The site on this target, a KTSC domain-containing protein, posed a problem of mixed chemistry. Its phenylalanines and tyrosines lay among charged and polar side chains, so a binder had to cover aromatic surface while accommodating groups that are costly to remove from water.

Target sequence: MNRQTVNSSNIVSIGYNPINRILEIEFKNGVYQYNGISSEIYEKLMNSPSKGKFFYSFIRDKYITKKIV

Starting design, a 93-residue minibinder: MELTPYEREALSFLLMIKENGLPFPFELTPEEEEIILAALFLFKNGLYKGEDYKKYIERAIKIYSKKEKKMDKEMEEYLKRLDKKNGKGKGNQ

The predicted pose of the binder on its target:
């Protein structure tokens, strides 16, 4: 999955596959996939002035999560 | 009035939440919510240049910064849980 680098203190890069609704997030300590993320949530995340705070507020612990790396 | 980069980011984040119909990600008393919503109205409409408007922005930022400090701490704890939960691969002994 392709990821784009973002300006955030905690998030290094973010990628999304709209076909299988998987959001992939690179933190400094690993890469994780979040299952069942709608394209609307992804768009709000990417347009957020603070992607870390958006992630914490609306994505964390709400979706099935798997470590990839 | 010039907003600091921090103030502009905070107000932009809160405005994005409100405009997308999302709940604020922290508890607010009715008084705190009223202060934040007033500041967002002023920010959205560029009405923060007078001295009286500046203090309303400053009140909202004080509320937000206390909530943000808690959020940042909980985010650090979340990341430690992720690291610890998955850190048992090639462990040192």
């Amino acid at each position: 999955m392709n990821r784009q680098t973002v300006n955030s203190s905690n998030i290094v890069s973010i990628g999304y596959n709209p076909i299988n609704r998987i959001l992939e997030i690179e933190f400094k300590n690993g890469v994780y996939q979040y299952n069942g993320i709608s394209s609307e949530i992804y768009e709000k995340l990417m347009n957020s002035p603070s992607k870390g705070k958006f992630f914490y507020s609306f994505i964390r612990d709400k979706y099935i999560t798997k470590k990839i790396v | 009035m010039e907003l600091t980069p921090y103030e502009r980011e905070a107000l932009s984040f809160l405005l994005m939440i409100k405009e997308n119909g999302l709940p604020f990600p922290f508890e607010l008393t009715p008084e705190e919510e009223e202060i934040i919503l007033a500041a967002l109205f002023l920010f959205k409409n560029g009405l923060y240049k007078g001295e009286d408007y500046k203090k309303y922005i400053e009140r909202a930022i004080k509320i937000y910064s206390k909530k943000e400090k808690k959020m940042d701490k909980e985010m650090e704890e979340y990341l430690k849980r992720l690291d610890k939960k998955n850190g048992k691969g090639k462990g040192n002994q």

All structures and effects below came from computational prediction, and real binding may differ. The binder's first helix and the following loop lay against target Pro49, Phe54 and Phe58, while its third helix ran from target Lys53 and Tyr56 to Tyr32 and Asp61. Each candidate carried substitutions in the binder and was compared with the parent sequence, the best design up to that point.

## Candidate 1: Phe13Pro

Phe13Pro made predicted binding much weaker. In the first helix, phenylalanine had rested against target Lys53 and Phe54, whereas proline reached only Pro49. Binder Met16 and Ile17 also lost contact with target Phe54 and Phe58, respectively. Proline lacks a backbone amide hydrogen, so it may have distorted the helix as well as removing an aromatic surface.

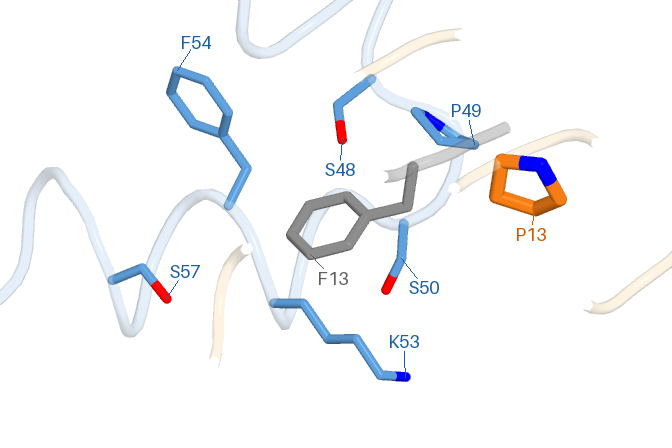
Phe13Pro near target Pro49, Lys53 and Phe54, with the old side chain in gray, the new one in orange and target residues in blue. Throughout, dashed lines are the polar contacts of just the one model drawn; the text goes by what most predictions agree on, which may be fewer bonds.

## Candidate 2: Ser12Ala

Ser12Ala left predicted binding essentially unchanged and was not retained. Both side chains touched target Pro49 from the first helix, suggesting that this nonpolar contact did not need the serine hydroxyl.

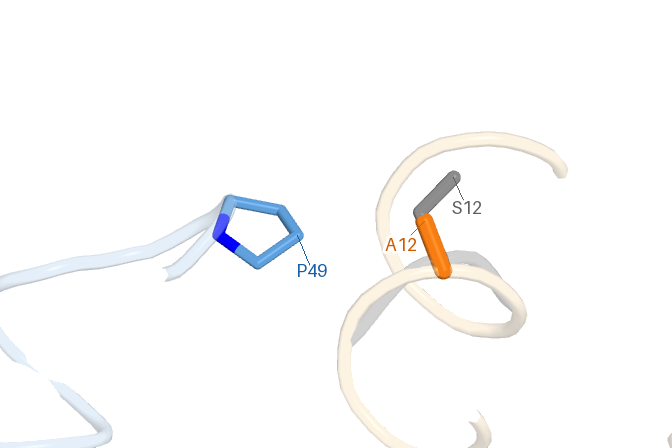
Ser12Ala beside target Pro49.

## Candidate 3: Tyr78Val

Tyr78Val was predicted to weaken binding greatly. This third-helix tyrosine had hydrogen-bonded to target Tyr34 and lain against Phe55, Arg60 and Asp61. With valine, the complex could not be modelled reliably. A short, branched side chain presumably replaced neither the broad ring nor its hydroxyl.

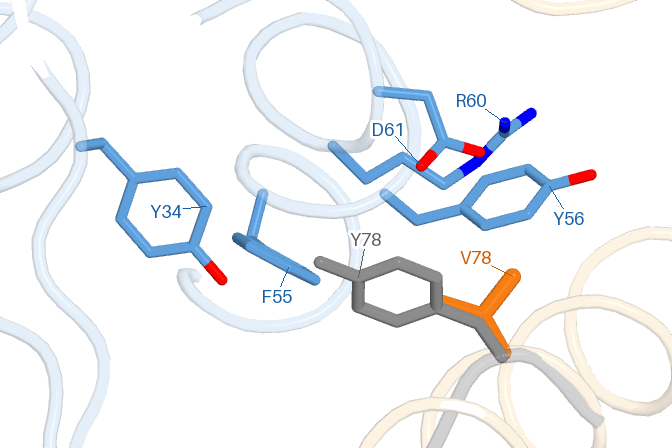
Tyr78Val among target Tyr34, Phe55, Arg60 and Asp61.

## Candidate 4: Asp72Glu

With Asp72Glu, predicted binding was about the same, and the parent sequence stood. The third-helix aspartate had formed a salt bridge with target Lys53, while the longer glutamate made no persistent contact. Binder Glu9 paired with that lysine instead, and binder Asp83 gained a hydrogen bond to target Asn29. These gains, or the preserved negative charge, may have offset the loss.

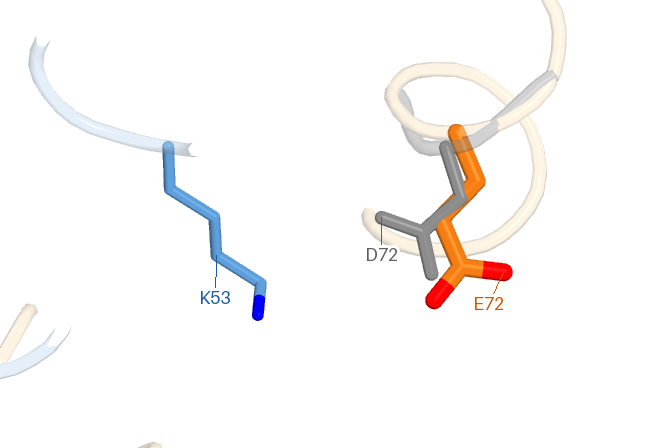
Asp72Glu near target Lys53.

## Candidate 5: Tyr6His

Predicted binding was stronger with Tyr6His, which entered the parent sequence. Neither residue at this early position in the first helix made steady contact with the target, although binder Glu9 now touched target Ser50. The effect was probably indirect, and the contacts did not establish its cause.

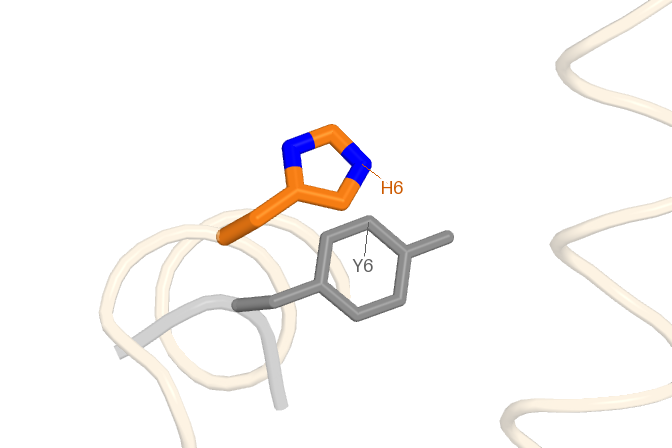
Tyr6His, with no target residue close enough to be drawn.

## Candidate 6: Glu74Phe/Tyr78Leu

Glu74Phe/Tyr78Leu gave much weaker predicted binding, and no dependable arrangement of the complex emerged. The substitutions removed the third-helix groups that had hydrogen-bonded to target Tyr56 and Tyr34, respectively. The result was consistent with Tyr78Val, but the two substitutions' contributions could not be separated.

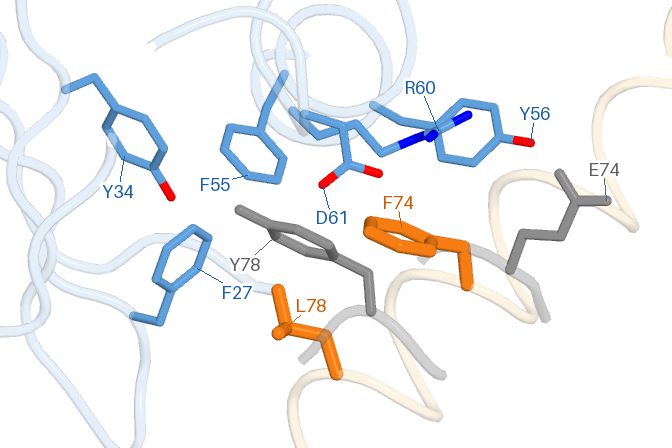
Glu74Phe/Tyr78Leu near target Tyr34, Phe55, Tyr56 and Arg60.

## Candidate 7: Glu74Val

Glu74Val was predicted to weaken binding. Valine still lay against target Tyr56 but could not accept the hydrogen bond that glutamate had made with it. Nonpolar contact alone appeared to be an incomplete replacement, although valine's poor fit to helices may also have contributed.

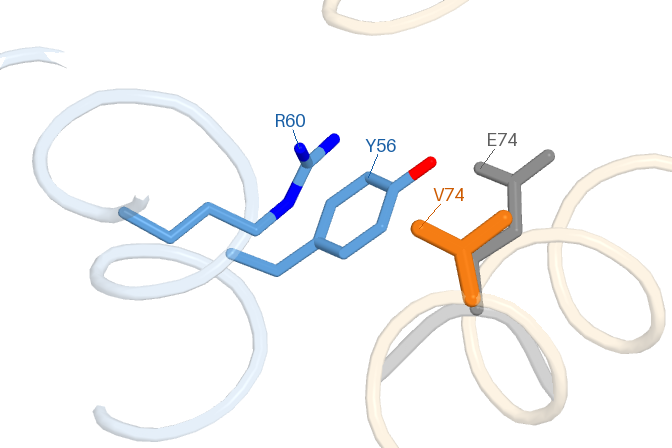
Glu74Val beside target Tyr56 and Arg60.

## Candidate 8: Phe13Glu

Phe13Glu also led to weaker predicted binding. Glutamate formed a salt bridge with target Lys53 and touched Pro49, but gave up phenylalanine's contact with Phe54. Neighboring contacts shifted, with binder Ser12 leaving target Pro49 and Ile17 reaching it. As with proline, losing the ring against target Phe54 seemed costly, and a new charge pair did not make up for it.

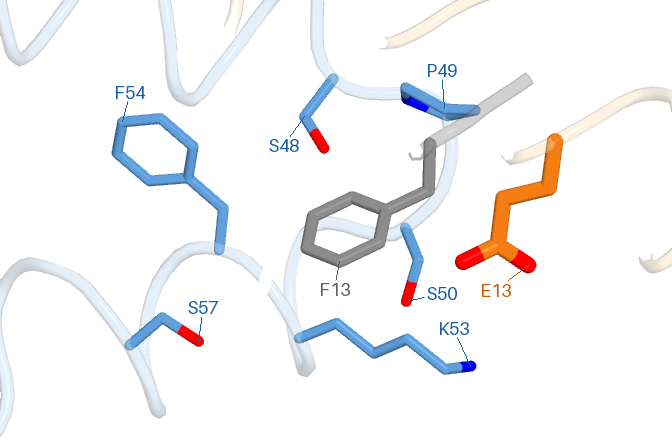
Phe13Glu near target Pro49, Lys53 and Phe54.

## Candidate 9: Leu82Asn

For Leu82Asn, predicted binding was far weaker. Asparagine kept leucine's contact with target Tyr32, but binder Tyr78, one turn away in the third helix, lost its hydrogen bond to target Tyr34 and its contact with Asp61. A polar amide probably suited this aromatic surface poorly, and leucine may have helped hold the neighboring tyrosine in place.

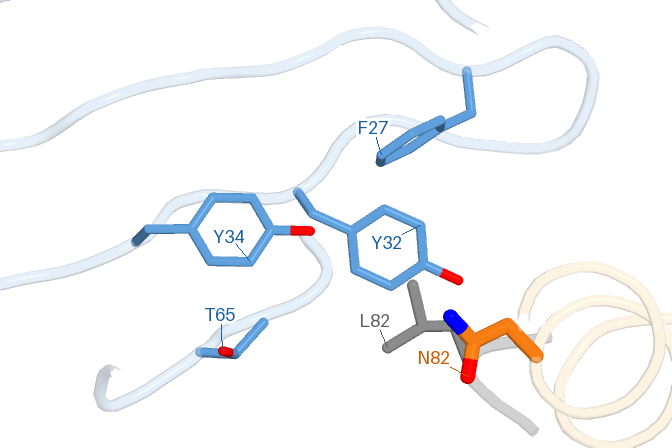
Leu82Asn beside target Phe27, Tyr32 and Tyr34.

## Candidate 10: Asp52Gln/Met71Asp

Asp52Gln/Met71Asp was predicted to weaken binding sharply, leaving the binder's placement uncertain. Both positions lay in the third helix. Asp52 had made no lasting target contact, whereas Met71 had packed against target Lys53 and Tyr56. Replacing that flexible, nonpolar chain with a short carboxylate was a plausible cause, but neither substitution was tested alone.

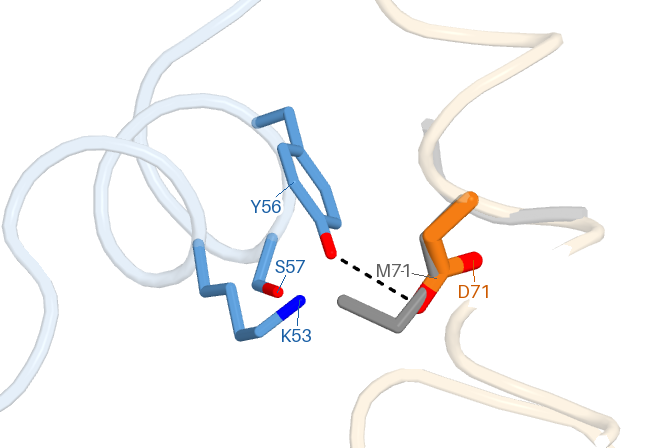
Met71Asp near target Lys53, Tyr56 and Ser57.

## Candidate 11: Ser12Ala/Lys18Tyr

Ser12Ala/Lys18Tyr strengthened predicted binding, and both substitutions were carried forward. Alanine preserved the contact with target Pro49, while position 18, also in the first helix, had no steady target contact before or after. Ser12Ala alone had been neutral in an earlier parent sequence, which pointed to Lys18Tyr or the combination. The contacts offered no explanation.

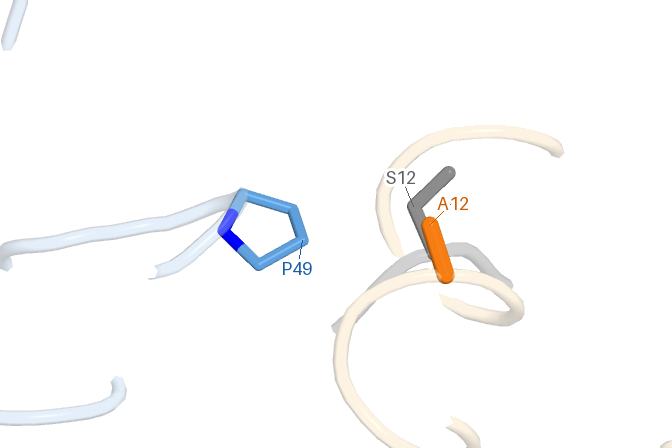
Ser12Ala against target Pro49.

## Candidate 12: Glu68Val

Predicted binding became much weaker with Glu68Val. Glutamate had both packed against target Lys53 and formed a salt bridge with it, whereas valine kept only the packing. Binder Tyr64, nearby in the third helix, also came into contact with the lysine. The loss suggested that nonpolar contact could not replace a complementary charge here.

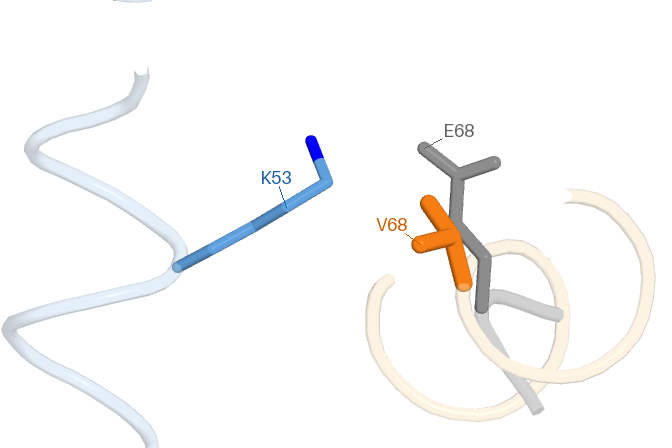
Glu68Val beside target Lys53.

## Candidate 13: Met16Phe

Met16Phe was predicted to strengthen binding and joined the parent sequence. Phenylalanine kept methionine's contacts with target Ser48, Pro49 and Phe54 and extended to Lys44 and Asn47. Binder Phe13 also gained contact with target Ser50, and binder Leu22 with target Phe54. The broad, rigid ring appeared to fill the space beside the first helix more completely.

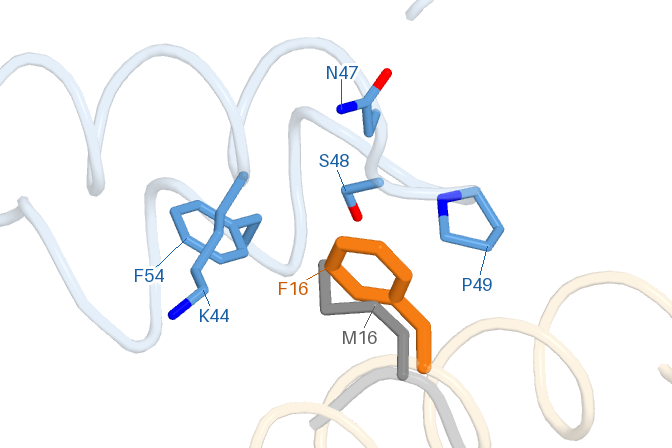
Met16Phe among target Lys44, Asn47, Ser48, Pro49 and Phe54.

## Candidate 14: Ile17Leu

Ile17Leu made no appreciable difference to predicted binding and was not adopted. Either isomer packed against target Phe58, although binder Leu22 lost contact with target Phe54. This first-helix position seemed tolerant of a change in branching when size and hydrophobicity were preserved.

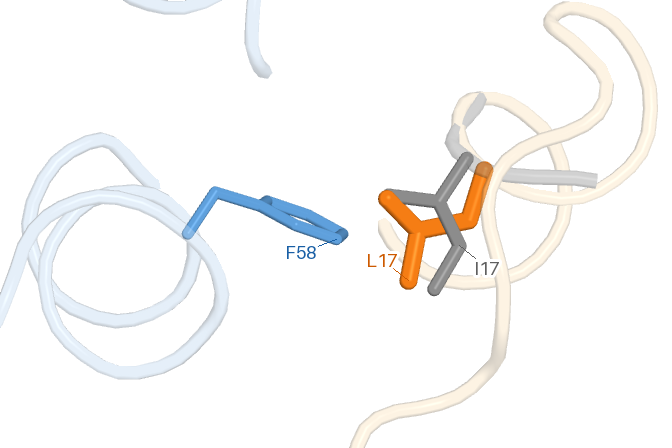
Ile17Leu against target Phe58.

## Candidate 15: Arg81Gly

With Arg81Gly, predicted binding was weaker. The arginine's salt bridge to target Asp61 disappeared, as did the contact between binder Phe13 and target Ser50. The lost charge pair was the likeliest cause, though glycine may also have loosened the third helix.

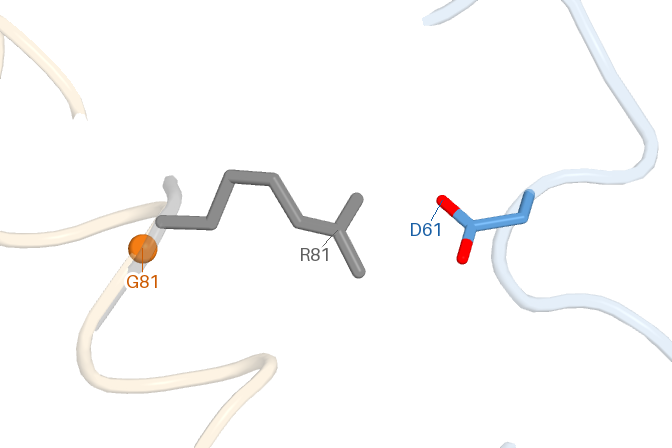
Arg81Gly near target Asp61.

## Candidate 16: Ala12Val/Arg81His

Ala12Val/Arg81His weakened predicted binding substantially. Valine still touched target Pro49, but histidine, shorter than arginine and mostly uncharged, did not maintain the salt bridge to target Asp61. Binder Phe13 shifted from target Phe54 to Pro49, and binder Tyr78 lost contact with target Asp61. Both crowding by valine and the missing charge could have contributed.

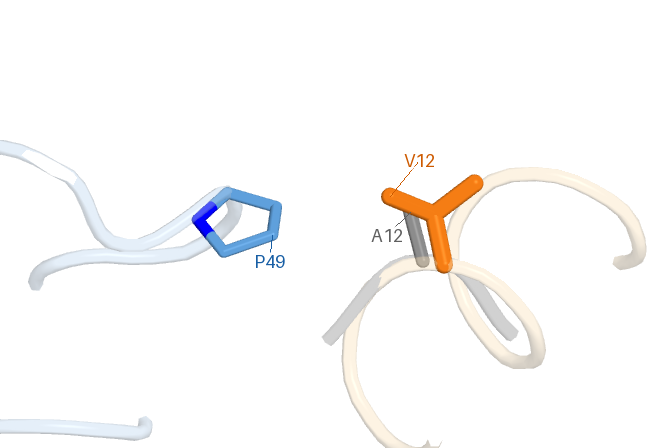
Ala12Val beside target Pro49.

## Candidate 17: Asp72Gln

Asp72Gln resulted in far weaker predicted binding. The salt bridge to target Lys53 was lost, and binder Phe13 no longer touched target Ser50. Glutamate had also lost this bridge, yet had been tolerated in an earlier parent sequence. Since glutamine is similar in size but neutral, negative charge near the lysine seemed to matter more than the particular pairing.

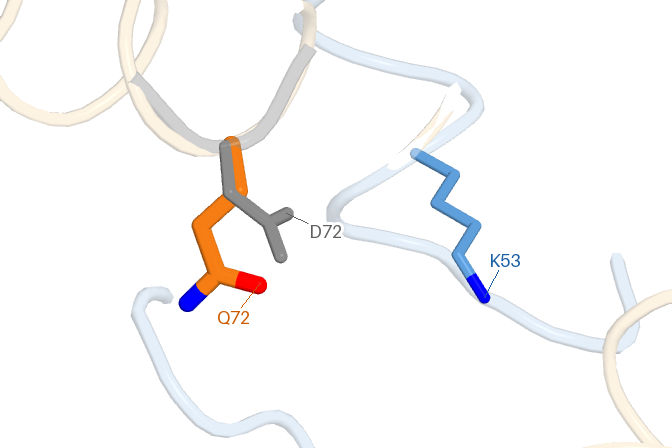
Asp72Gln near target Lys53.

## Candidate 18: Asn20Gly

Predicted binding was weaker for Asn20Gly. At the end of the first helix, asparagine had packed against target Lys44, whereas glycine formed a backbone hydrogen bond with it. That bond apparently did not compensate for the missing side chain or the added flexibility.

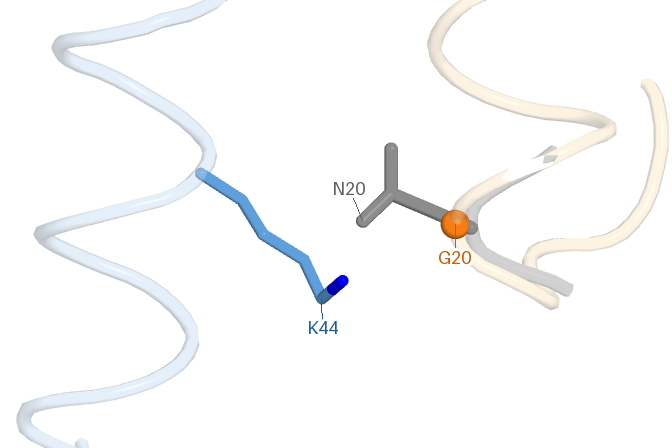
Asn20Gly beside target Lys44.

## Candidate 19: Phe16Thr

Phe16Thr was predicted to weaken binding severely. Threonine only grazed target Pro49, leaving behind phenylalanine's contacts with Lys44, Asn47, Ser48 and Phe54. Binder Pro23 also came away from target Phe58. The order of phenylalanine, methionine and threonine suggested that this position benefited from nonpolar bulk.

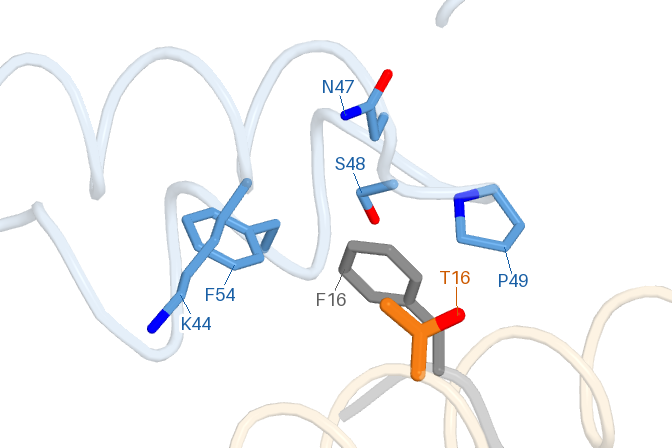
Phe16Thr near target Lys44, Asn47, Ser48, Pro49 and Phe54.

## Final design and preferences of the site

The best design was candidate 13, carrying Tyr6His/Ser12Ala/Met16Phe/Lys18Tyr. Its predicted binding was much stronger than that of the starting design, and its interface was modelled with confidence.

Final sequence: MELTPHEREALAFLLFIYENGLPFPFELTPEEEEIILAALFLFKNGLYKGEDYKKYIERAIKIYSKKEKKMDKEMEEYLKRLDKKNGKGKGNQ

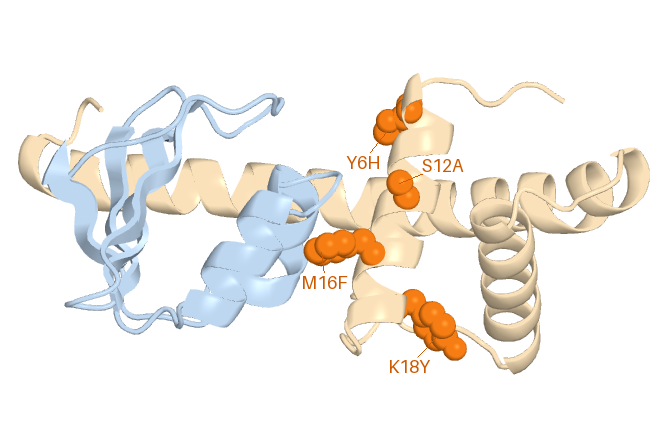
The final complex, with the target in pale blue, the binder in pale orange and side chains differing from the start as orange spheres.

Along the binder's first helix, the predictions favored phenylalanines at positions 13 and 16 over target Phe54 and its neighbors, isoleucine or leucine at 17 against target Phe58, and asparagine over glycine at 20. Serine and alanine both suited position 12. His6 and Tyr18 accompanied gains without directly engaging the target.

Along the third helix, they favored negative charge at binder positions 68 and 72 near target Lys53, Glu74 as a hydrogen-bond partner for target Tyr56, and Arg81 opposite target Asp61. Binder Tyr78 supplied a ring and a hydroxyl beside target Phe55 and Tyr34, and Leu82 provided nonpolar cover for target Tyr32. The case for binder Met71 rested on a paired substitution and was less certain.

The changes to avoid, by these predictions, were shrinking the binder's interface aromatics, putting polar side chains in place of its large nonpolar ones, neutralizing its charges opposite target Lys53 and Asp61, and introducing proline or glycine at helical contact positions.